# Side-chain replacements in a nanobody against an XRE family regulator

The target is an XRE family transcriptional regulator from Gammaproteobacteria, or possibly one domain of it: MSKKRDLFAEMMEGVEEMSAHREGKLTLRGDTLEDRPAPEISAQEIVALRQRLHMSQNVFARRIRTSTSTLRNWEQEKSKPNAQAALLIKLVEKFPDMVDRLSAV

The starting binder is a nanobody (VHH): QVQLVESGGGLVQPGGSLRLSCAASGFKFKLYMMNWVRQPPGKGLEWVSGIVADGSATTYADSVEGRFTIIRDNDKKMVYLQMTSLKTEDTAVYYCARENLDDDDSEVITPVVEGQGTQVTVSS

Co-folded model of the target and the binder:
Amino acid sequence: MSKKRDLFAEMMEGVEEMSAHREGKLTLRGDTLEDRPAPEISAQEIVALRQRLHMSQNVFARRIRTSTSTLRNWEQEKSKPNAQAALLIKLVEKFPDMVDRLSAV
Amino acid sequence: QVQLVESGGGLVQPGGSLRLSCAASGFKFKLYMMNWVRQPPGKGLEWVSGIVADGSATTYADSVEGRFTIIRDNDKKMVYLQMTSLKTEDTAVYYCARENLDDDDSEVITPVVEGQGTQVTVSS
Repeated sequence: MSKKRDLFAEMMEGVEEMSAHREGKLTLRGDTLEDRPAPEISAQEIVALRQRLHMSQNVFARRIRTSTSTLRNWEQEKSKPNAQAALLIKLVEKFPDMVDRLSAV
Repeated sequence: QVQLVESGGGLVQPGGSLRLSCAASGFKFKLYMMNWVRQPPGKGLEWVSGIVADGSATTYADSVEGRFTIIRDNDKKMVYLQMTSLKTEDTAVYYCARENLDDDDSEVITPVVEGQGTQVTVSS
């Protein structure tokens, strides 16, 4: 497959963005950062997201780096994701390539 | 006890329309992706359509896209398949199937057929 060049360009773009961020050039000038509450995500939204991705509970749990039993508890409303898990799931919901990006870290 | 009861099949002419129904009980219906699968005469099961748990997304086999519509009603625990522009190739027993959540080893969503199905015959 001749997609090797596209992958390299994407990697270099990401490195350049991270470097600029570390140097502080992307910080907000003169602005006050607002406290943003953790996003909320419902059990049915988690279930629907996984199903739209055509993933079993086992596979989806592995992709977001949690146990299958934990994911089942979230889907059955036996527990709620913590703030970090909810943010992660929201990112996966909002950005189509996020599952692939998670596999790179 | 899980039950899926299909109904609404019958004999129709090519180009006709039919609406299939599936009544679900015995499980938390709103947590399951629901599907229609069909078995043409002398052949194996063929997936037709699916709808995610909250109804926000639907998918269709290429052979039925544009002609069939899957709908769910979570309050009534019902799934429907509205079929239009029927062809003789659509002749089959149609089954309502739910996502298998009891299989820890599955890598993909697999539908489970549990009912007797409903016969659809498209013939002149």

Numbering is sequential along each chain, not by an antibody scheme, and residues belong to the binder unless assigned to the target. All structures and outcomes are computed rather than measured, and real binding may differ.

The site is largely helical. Target Q51 hydrogen-bonds to E99 and the backbones of L31 and A53, with M33, V52 and I109 packed around it. Of its neighbours, target R50 forms a salt bridge with E99, and target R52 meets V52, S56 and A57. The binder's long loop reaches target H54 to Q57 and target R72.

## T59->S/I109->K

Predicted binding drops sharply with T59->S/I109->K. In the starting design, I109 rests against target Q51, H54 and M55, while T59 only grazes target H54. The variant cannot be placed reliably. A charge at a packed hydrophobic position is the likelier cause, although neither replacement is tested alone.

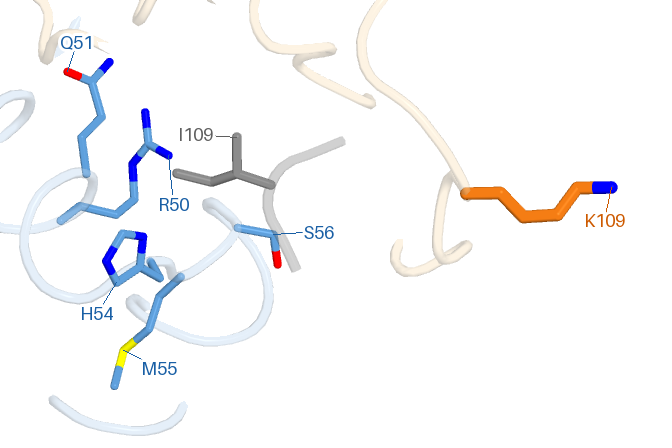
I109->K laid onto the earlier pose, with the old side chain gray, the new one orange and target Q51, H54 and M55 among the residues in blue. Throughout, dashed lines are the polar contacts of just the one model drawn; the description keeps to bonds found in a majority of the models.

## E99->Y/E107->M

When E99->Y/E107->M is applied, binding is expected to weaken greatly. Tyrosine cannot reproduce the salt bridge from E99 to target R50 and may disturb the hydrogen bond to target Q51. E107 has little contact to lose, so position 99 more probably explains why no dependable complex emerges.

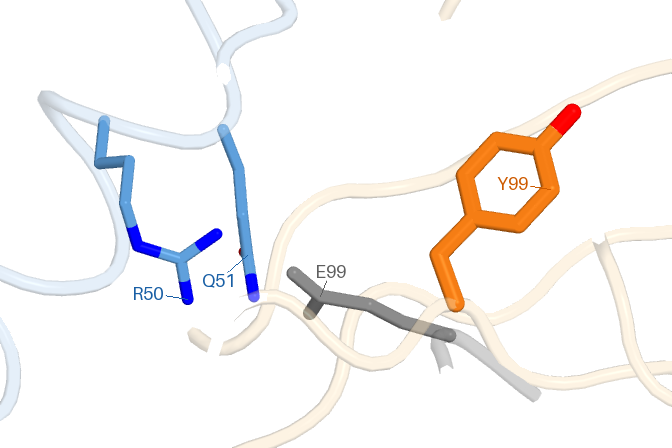
E99->Y laid onto the earlier pose, beside target R50 and Q51.

## A53->H/I109->K

The computed verdict on A53->H/I109->K is a severely impaired binder, with no settled position on the target. Lysine again replaces the packed isoleucine, and histidine may crowd the backbone hydrogen bond from position 53 to target Q51. The two effects cannot be separated.

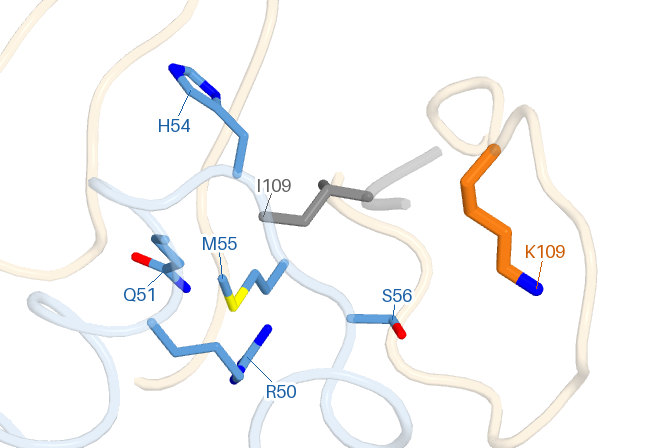
I109->K superimposed on the earlier pose, near target Q51, H54 and M55.

## V52->Q/S56->V

Modelled binding falls steeply with V52->Q/S56->V. A polar group replaces the valine lying against target Q51 and R52, while binder S56 gives up the hydroxyl that bonds to target R52. Either reversal of chemistry could account for the uncertain placement.

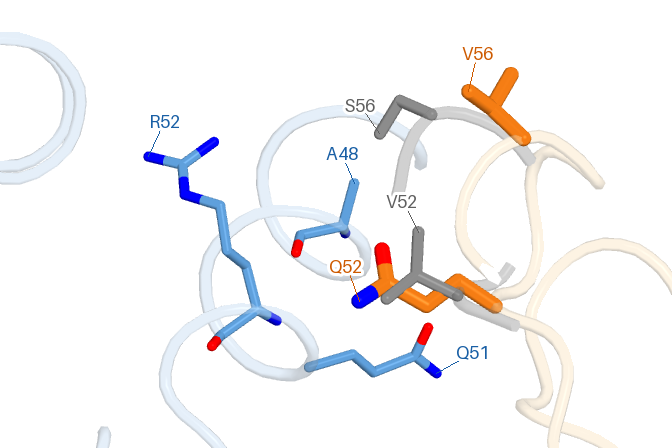
V52->Q/S56->V with target A48, Q51 and R52.

## A57->L/V108->G

With A57->L/V108->G, binding is predicted to strengthen, and this becomes the best design so far. Leucine, like alanine, lies against target R52, and position 108 remains marginal. Elsewhere, D54 gains a salt bridge to target R52, L31 meets target Q44, and E107 pairs its backbone with that of target S56, although I109 leaves target M55. Leucine may cover more of the arginine's aliphatic stem, or glycine may let the loop settle.

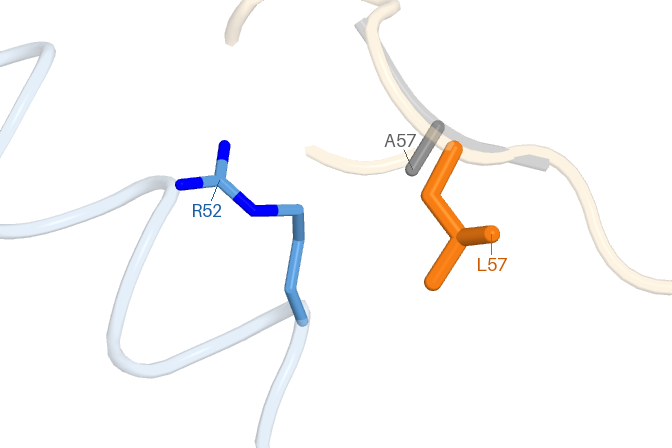
A57->L beside target R52.

## M33->E/L57->G

M33->E/L57->G is judged a far poorer binder in prediction, and its docking is unresolved. Glutamate puts a charge where methionine packs against target Q51, and glycine removes the side chain covering target R52. Both plausibly cost nonpolar contact.

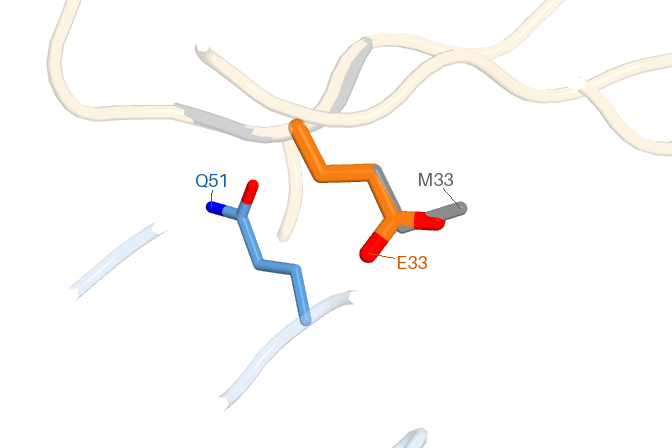
M33->E laid onto the earlier pose, next to target Q51.

## V52->P/D54->T

Predicted binding drops with V52->P/D54->T. Proline loses valine's packing and only brushes target Q51. Threonine loses aspartate's salt bridge to target R52 and its close fit against target Q44 and A48. Contacts from K30, M33 and binder S56 also disappear, suggesting a disturbance that spreads beyond the replaced residues.

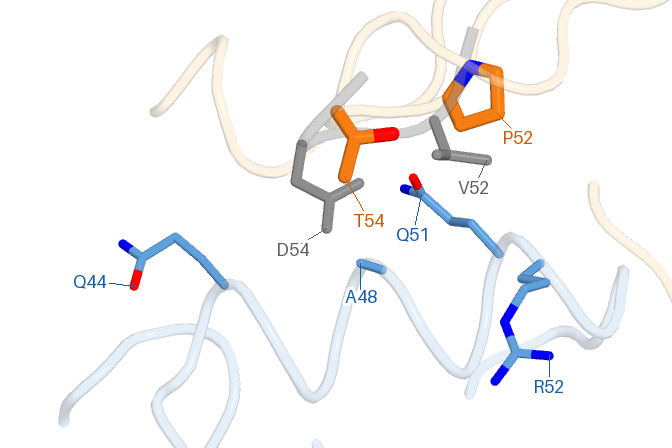
V52->P/D54->T with target Q44, A48, Q51 and R52.

## M33->N/L101->T

When M33->N/L101->T is applied, the modelled interaction weakens drastically, leaving no credible arrangement. M33 and L101 pack against target Q51 and Q57 respectively, and their shorter, more polar replacements probably fill those spaces poorly.

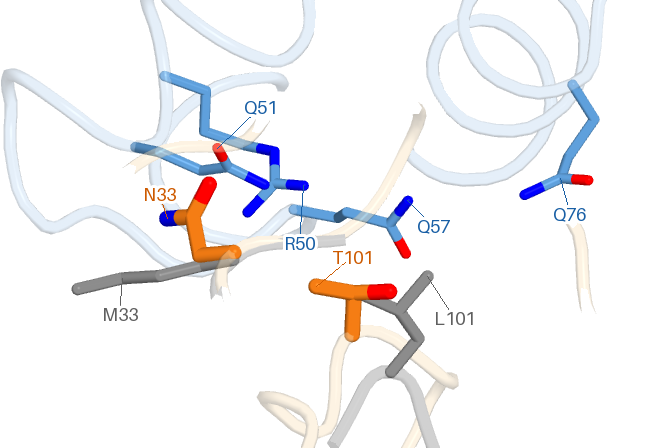
M33->N/L101->T superimposed on the earlier pose, near target Q51 and Q57.

## M33->Q/L101->Q

The prediction for M33->Q/L101->Q is an impaired binder. Both glutamines retain the packing, and Q101 adds a hydrogen bond to target Q57 and a backbone bond to target R72. However, L31 loses target Q44, and E107 loses its backbone bond to target S56. The loss is milder than with asparagine and threonine, which suggests that length helps at one or both positions.

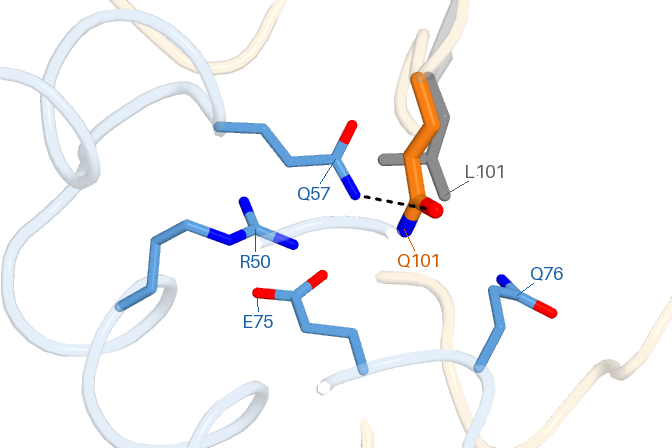
L101->Q among target R50, Q57, E75 and Q76.

## L31->R/E107->D

Computed binding drops heavily with L31->R/E107->D, and the complex becomes ill-defined. Arginine brings length and charge where leucine meets target Q44. Aspartate could in principle keep the backbone bond from position 107 to target S56, so suspicion falls tentatively on position 31.

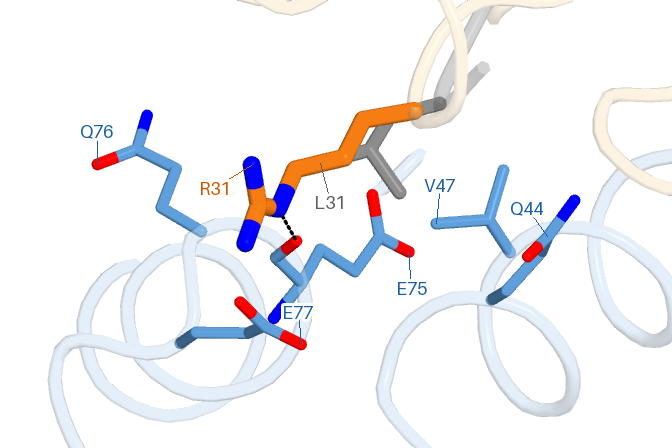
L31->R near target Q44, V47 and Q76.

## Y32->T/V52->E

Under Y32->T/V52->E, binding is expected to weaken severely, and no reliable geometry is found. Glutamate, like glutamine earlier, makes the valine's contact with target Q51 and R52 polar, and the nearby positive charge does not rescue the design. Y32 scarcely reaches the target but may support its own loop.

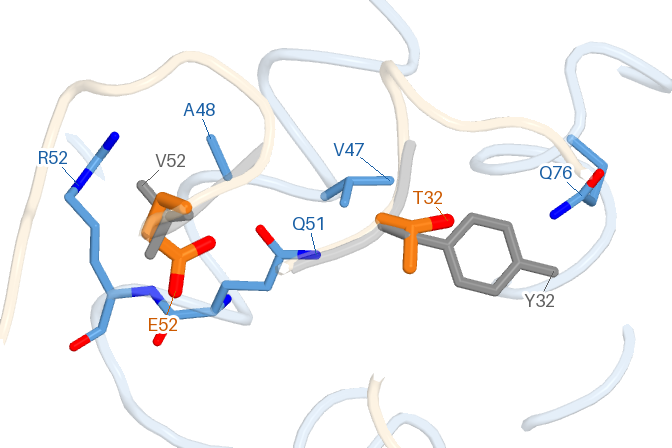
Y32->T/V52->E laid onto the earlier pose, with target Q51, R52 and Q76.

## K30->Y/E107->Y

The computed verdict on K30->Y/E107->Y is an improved binder, and both replacements are carried forward. Y30 keeps the backbone hydrogen bond to target Q44 and adds a hydrogen bond to target E77. Y107 keeps the backbone pairing with target S56, and now packs against target V59 and hydrogen-bonds to target R63. Each tyrosine extends the interface while preserving an existing contact, so either may contribute.

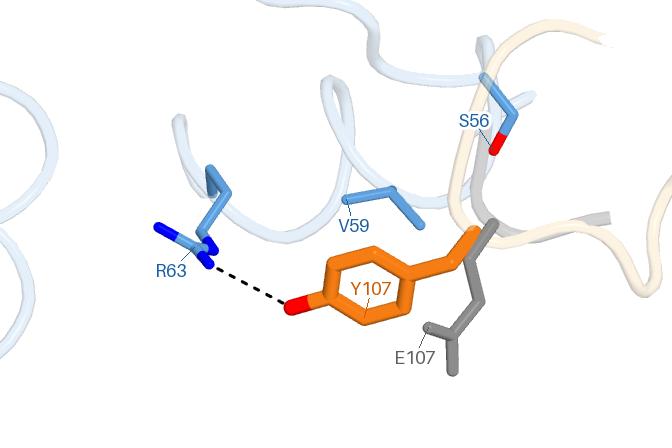
E107->Y with target S56, V59 and R63.

## L101->I/I109->D

With L101->I/I109->D, predicted binding falls far below that of the best design so far, and the binder's position is uncertain. Aspartate, like lysine before it, puts a charge against target Q51, H54 and M55, suggesting that neither sign suits this spot. Isoleucine's different branching may also fit target Q57 less well.

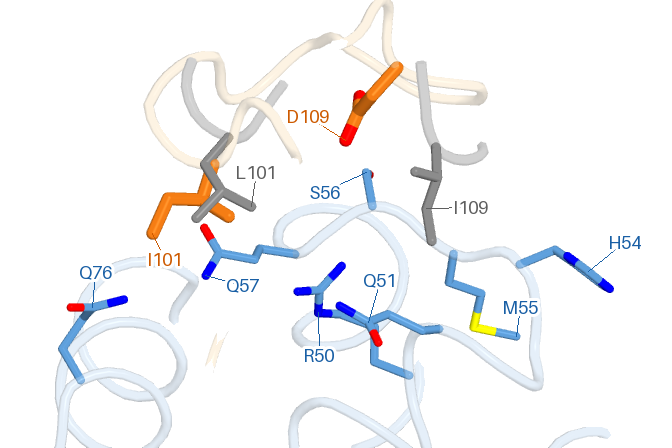
L101->I/I109->D with target Q51, H54, M55 and Q57.

## D104->E/S106->T

When D104->E/S106->T is applied, modelled binding weakens greatly, though each side chain gains just one carbon. Position 104 loses its salt bridge to target R72 and its backbone bond to target N58, and position 106 its backbone bond to target S56. D102 takes over the first two contacts, but Y107 loses its backbone pairing and I109 leaves target Q51. The loop appears to shift.

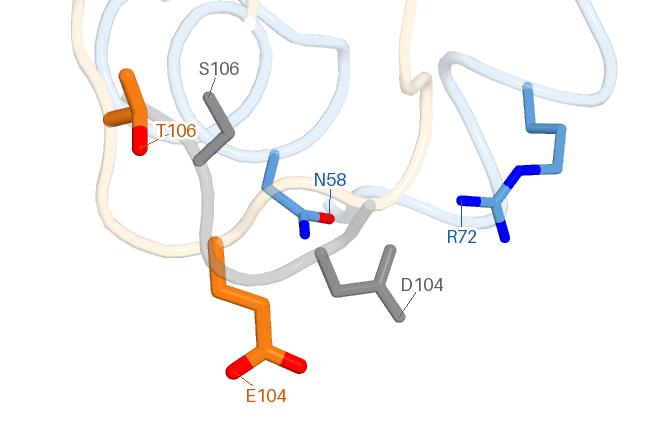
D104->E/S106->T near target N58 and R72.

## A53->S/D104->Q

A53->S/D104->Q is predicted to be an improved binder and becomes the best design so far. Serine keeps the backbone hydrogen bond to target Q51 and adds another through its hydroxyl. Q104 gives up aspartate's bonds to target N58 and R72 and only skims the surface. The serine offers the more visible explanation, but the glutamine may also matter.

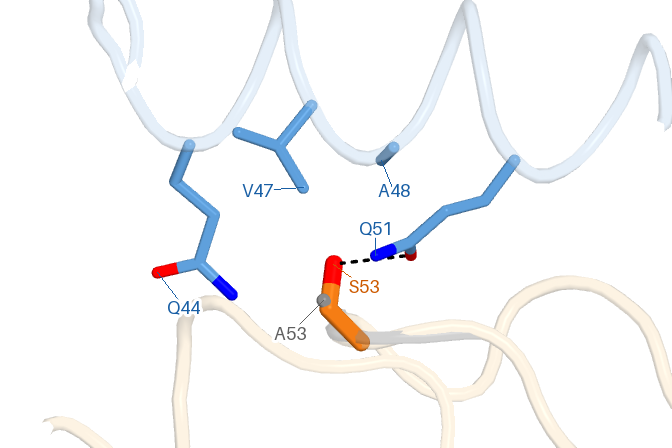
A53->S beside target Q44, V47, A48 and Q51.

## D102->W/Y107->L

Expected binding drops with D102->W/Y107->L. Tryptophan finds target R72, where aspartate has no stable partner. Leucine retains the backbone pairing with target S56 and the packing against target V59, but cannot hydrogen-bond to target R63, and I109 loses target M55. These losses may outweigh the new contact.

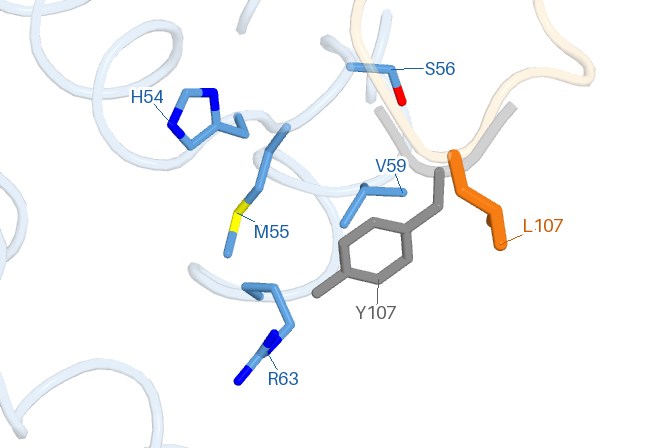
Y107->L with target S56, V59 and R63.

## Y32->Q/M33->T

With Y32->Q/M33->T, the interaction is predicted to weaken sharply, and no convincing complex forms. Threonine is probably too short to replace methionine against target Q51. Losing the ring at position 32 may add to the damage, despite its slight contact with the target.

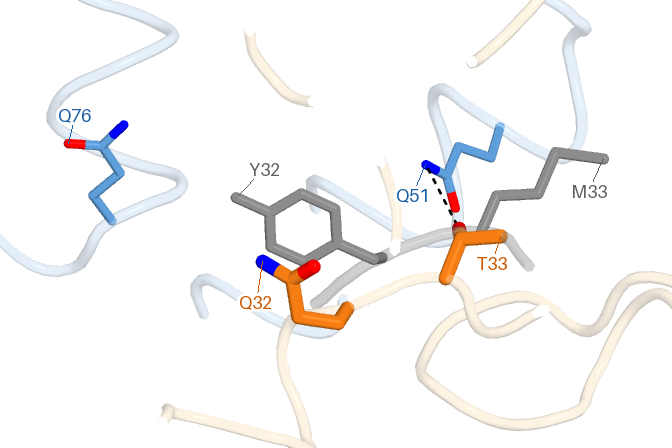
Y32->Q/M33->T beside target Q51 and Q76.

## D103->S/I109->S

The modelled verdict on D103->S/I109->S is a greatly impaired binder. S109 loses isoleucine's hold on target Q51, H54 and M55, while S103 gains only glancing contact. Y107 also loses its backbone pairing with target S56 and its packing against target V59, suggesting that I109 anchors this part of the loop.

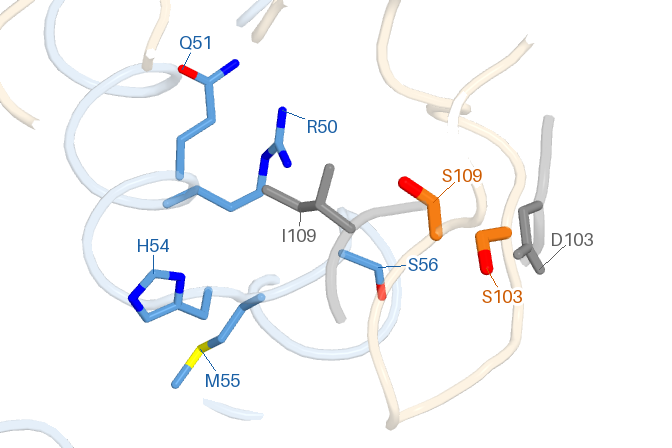
D103->S/I109->S with target Q51, H54, M55 and S56.

## S56->T/Q104->D

Predicted binding drops steeply with S56->T/Q104->D. Threonine keeps serine's hydrogen bond to target R52, and aspartate restores the salt bridge to target R72. The contacts do not explain the result.

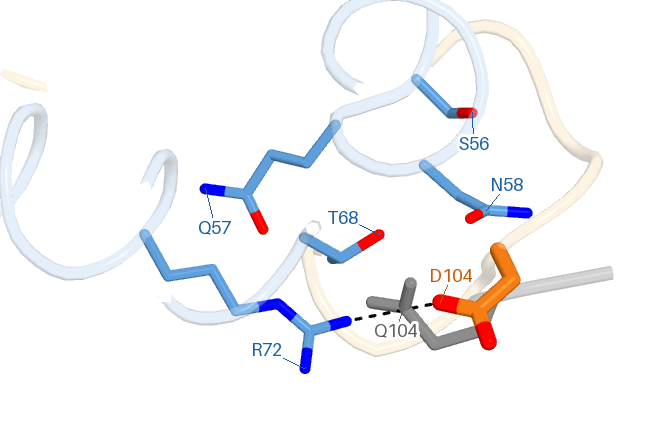
Q104->D near target N58, T68 and R72.

## What the target wants from a binder

The best design overall combines A57->L/V108->G, K30->Y/E107->Y and A53->S/D104->Q. Its interface is modelled with confidence, and it is predicted to bind far better than the starting design.

Its sequence is: QVQLVESGGGLVQPGGSLRLSCAASGFKFYLYMMNWVRQPPGKGLEWVSGIVSDGSLTTYADSVEGRFTIIRDNDKKMVYLQMTSLKTEDTAVYYCARENLDDQDSYGITPVVEGQGTQVTVSS

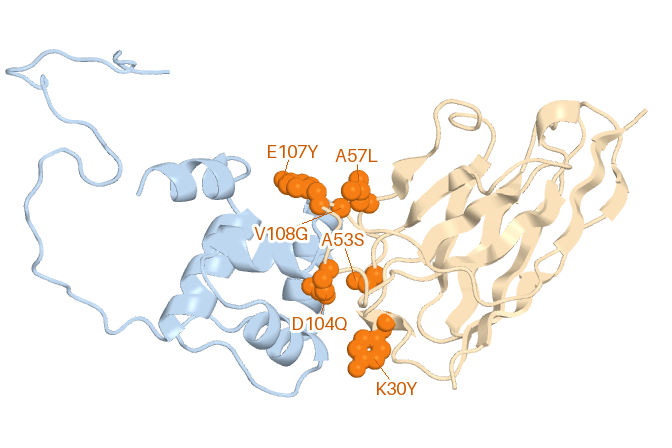
The final complex, with the target pale blue, the binder pale orange and the side chains that differ from the start as orange spheres.

The predictions favor a binder that encloses target Q51, with hydrophobic side chains at 33, 52 and 109, a small hydroxyl-bearing residue at 53, and a glutamate at 99 that also pairs with target R50. Target R52 is best served by aspartate at 54, serine at 56 and leucine at 57. Around this core, the predictions favor leucines at 31 and 101, tyrosines at 30 and 107 that reach target E77 and R63 respectively, and a loop that keeps its backbone bonds to target S56.

They disfavor charged or small polar residues at 33 and 109, polar residues or proline at 52, and joint enlargement of the aspartate at 104 and the serine at 106. An added hydrogen bond or salt bridge does not by itself ensure better predicted binding. Because all replacements come in pairs, these preferences for single positions remain inferences.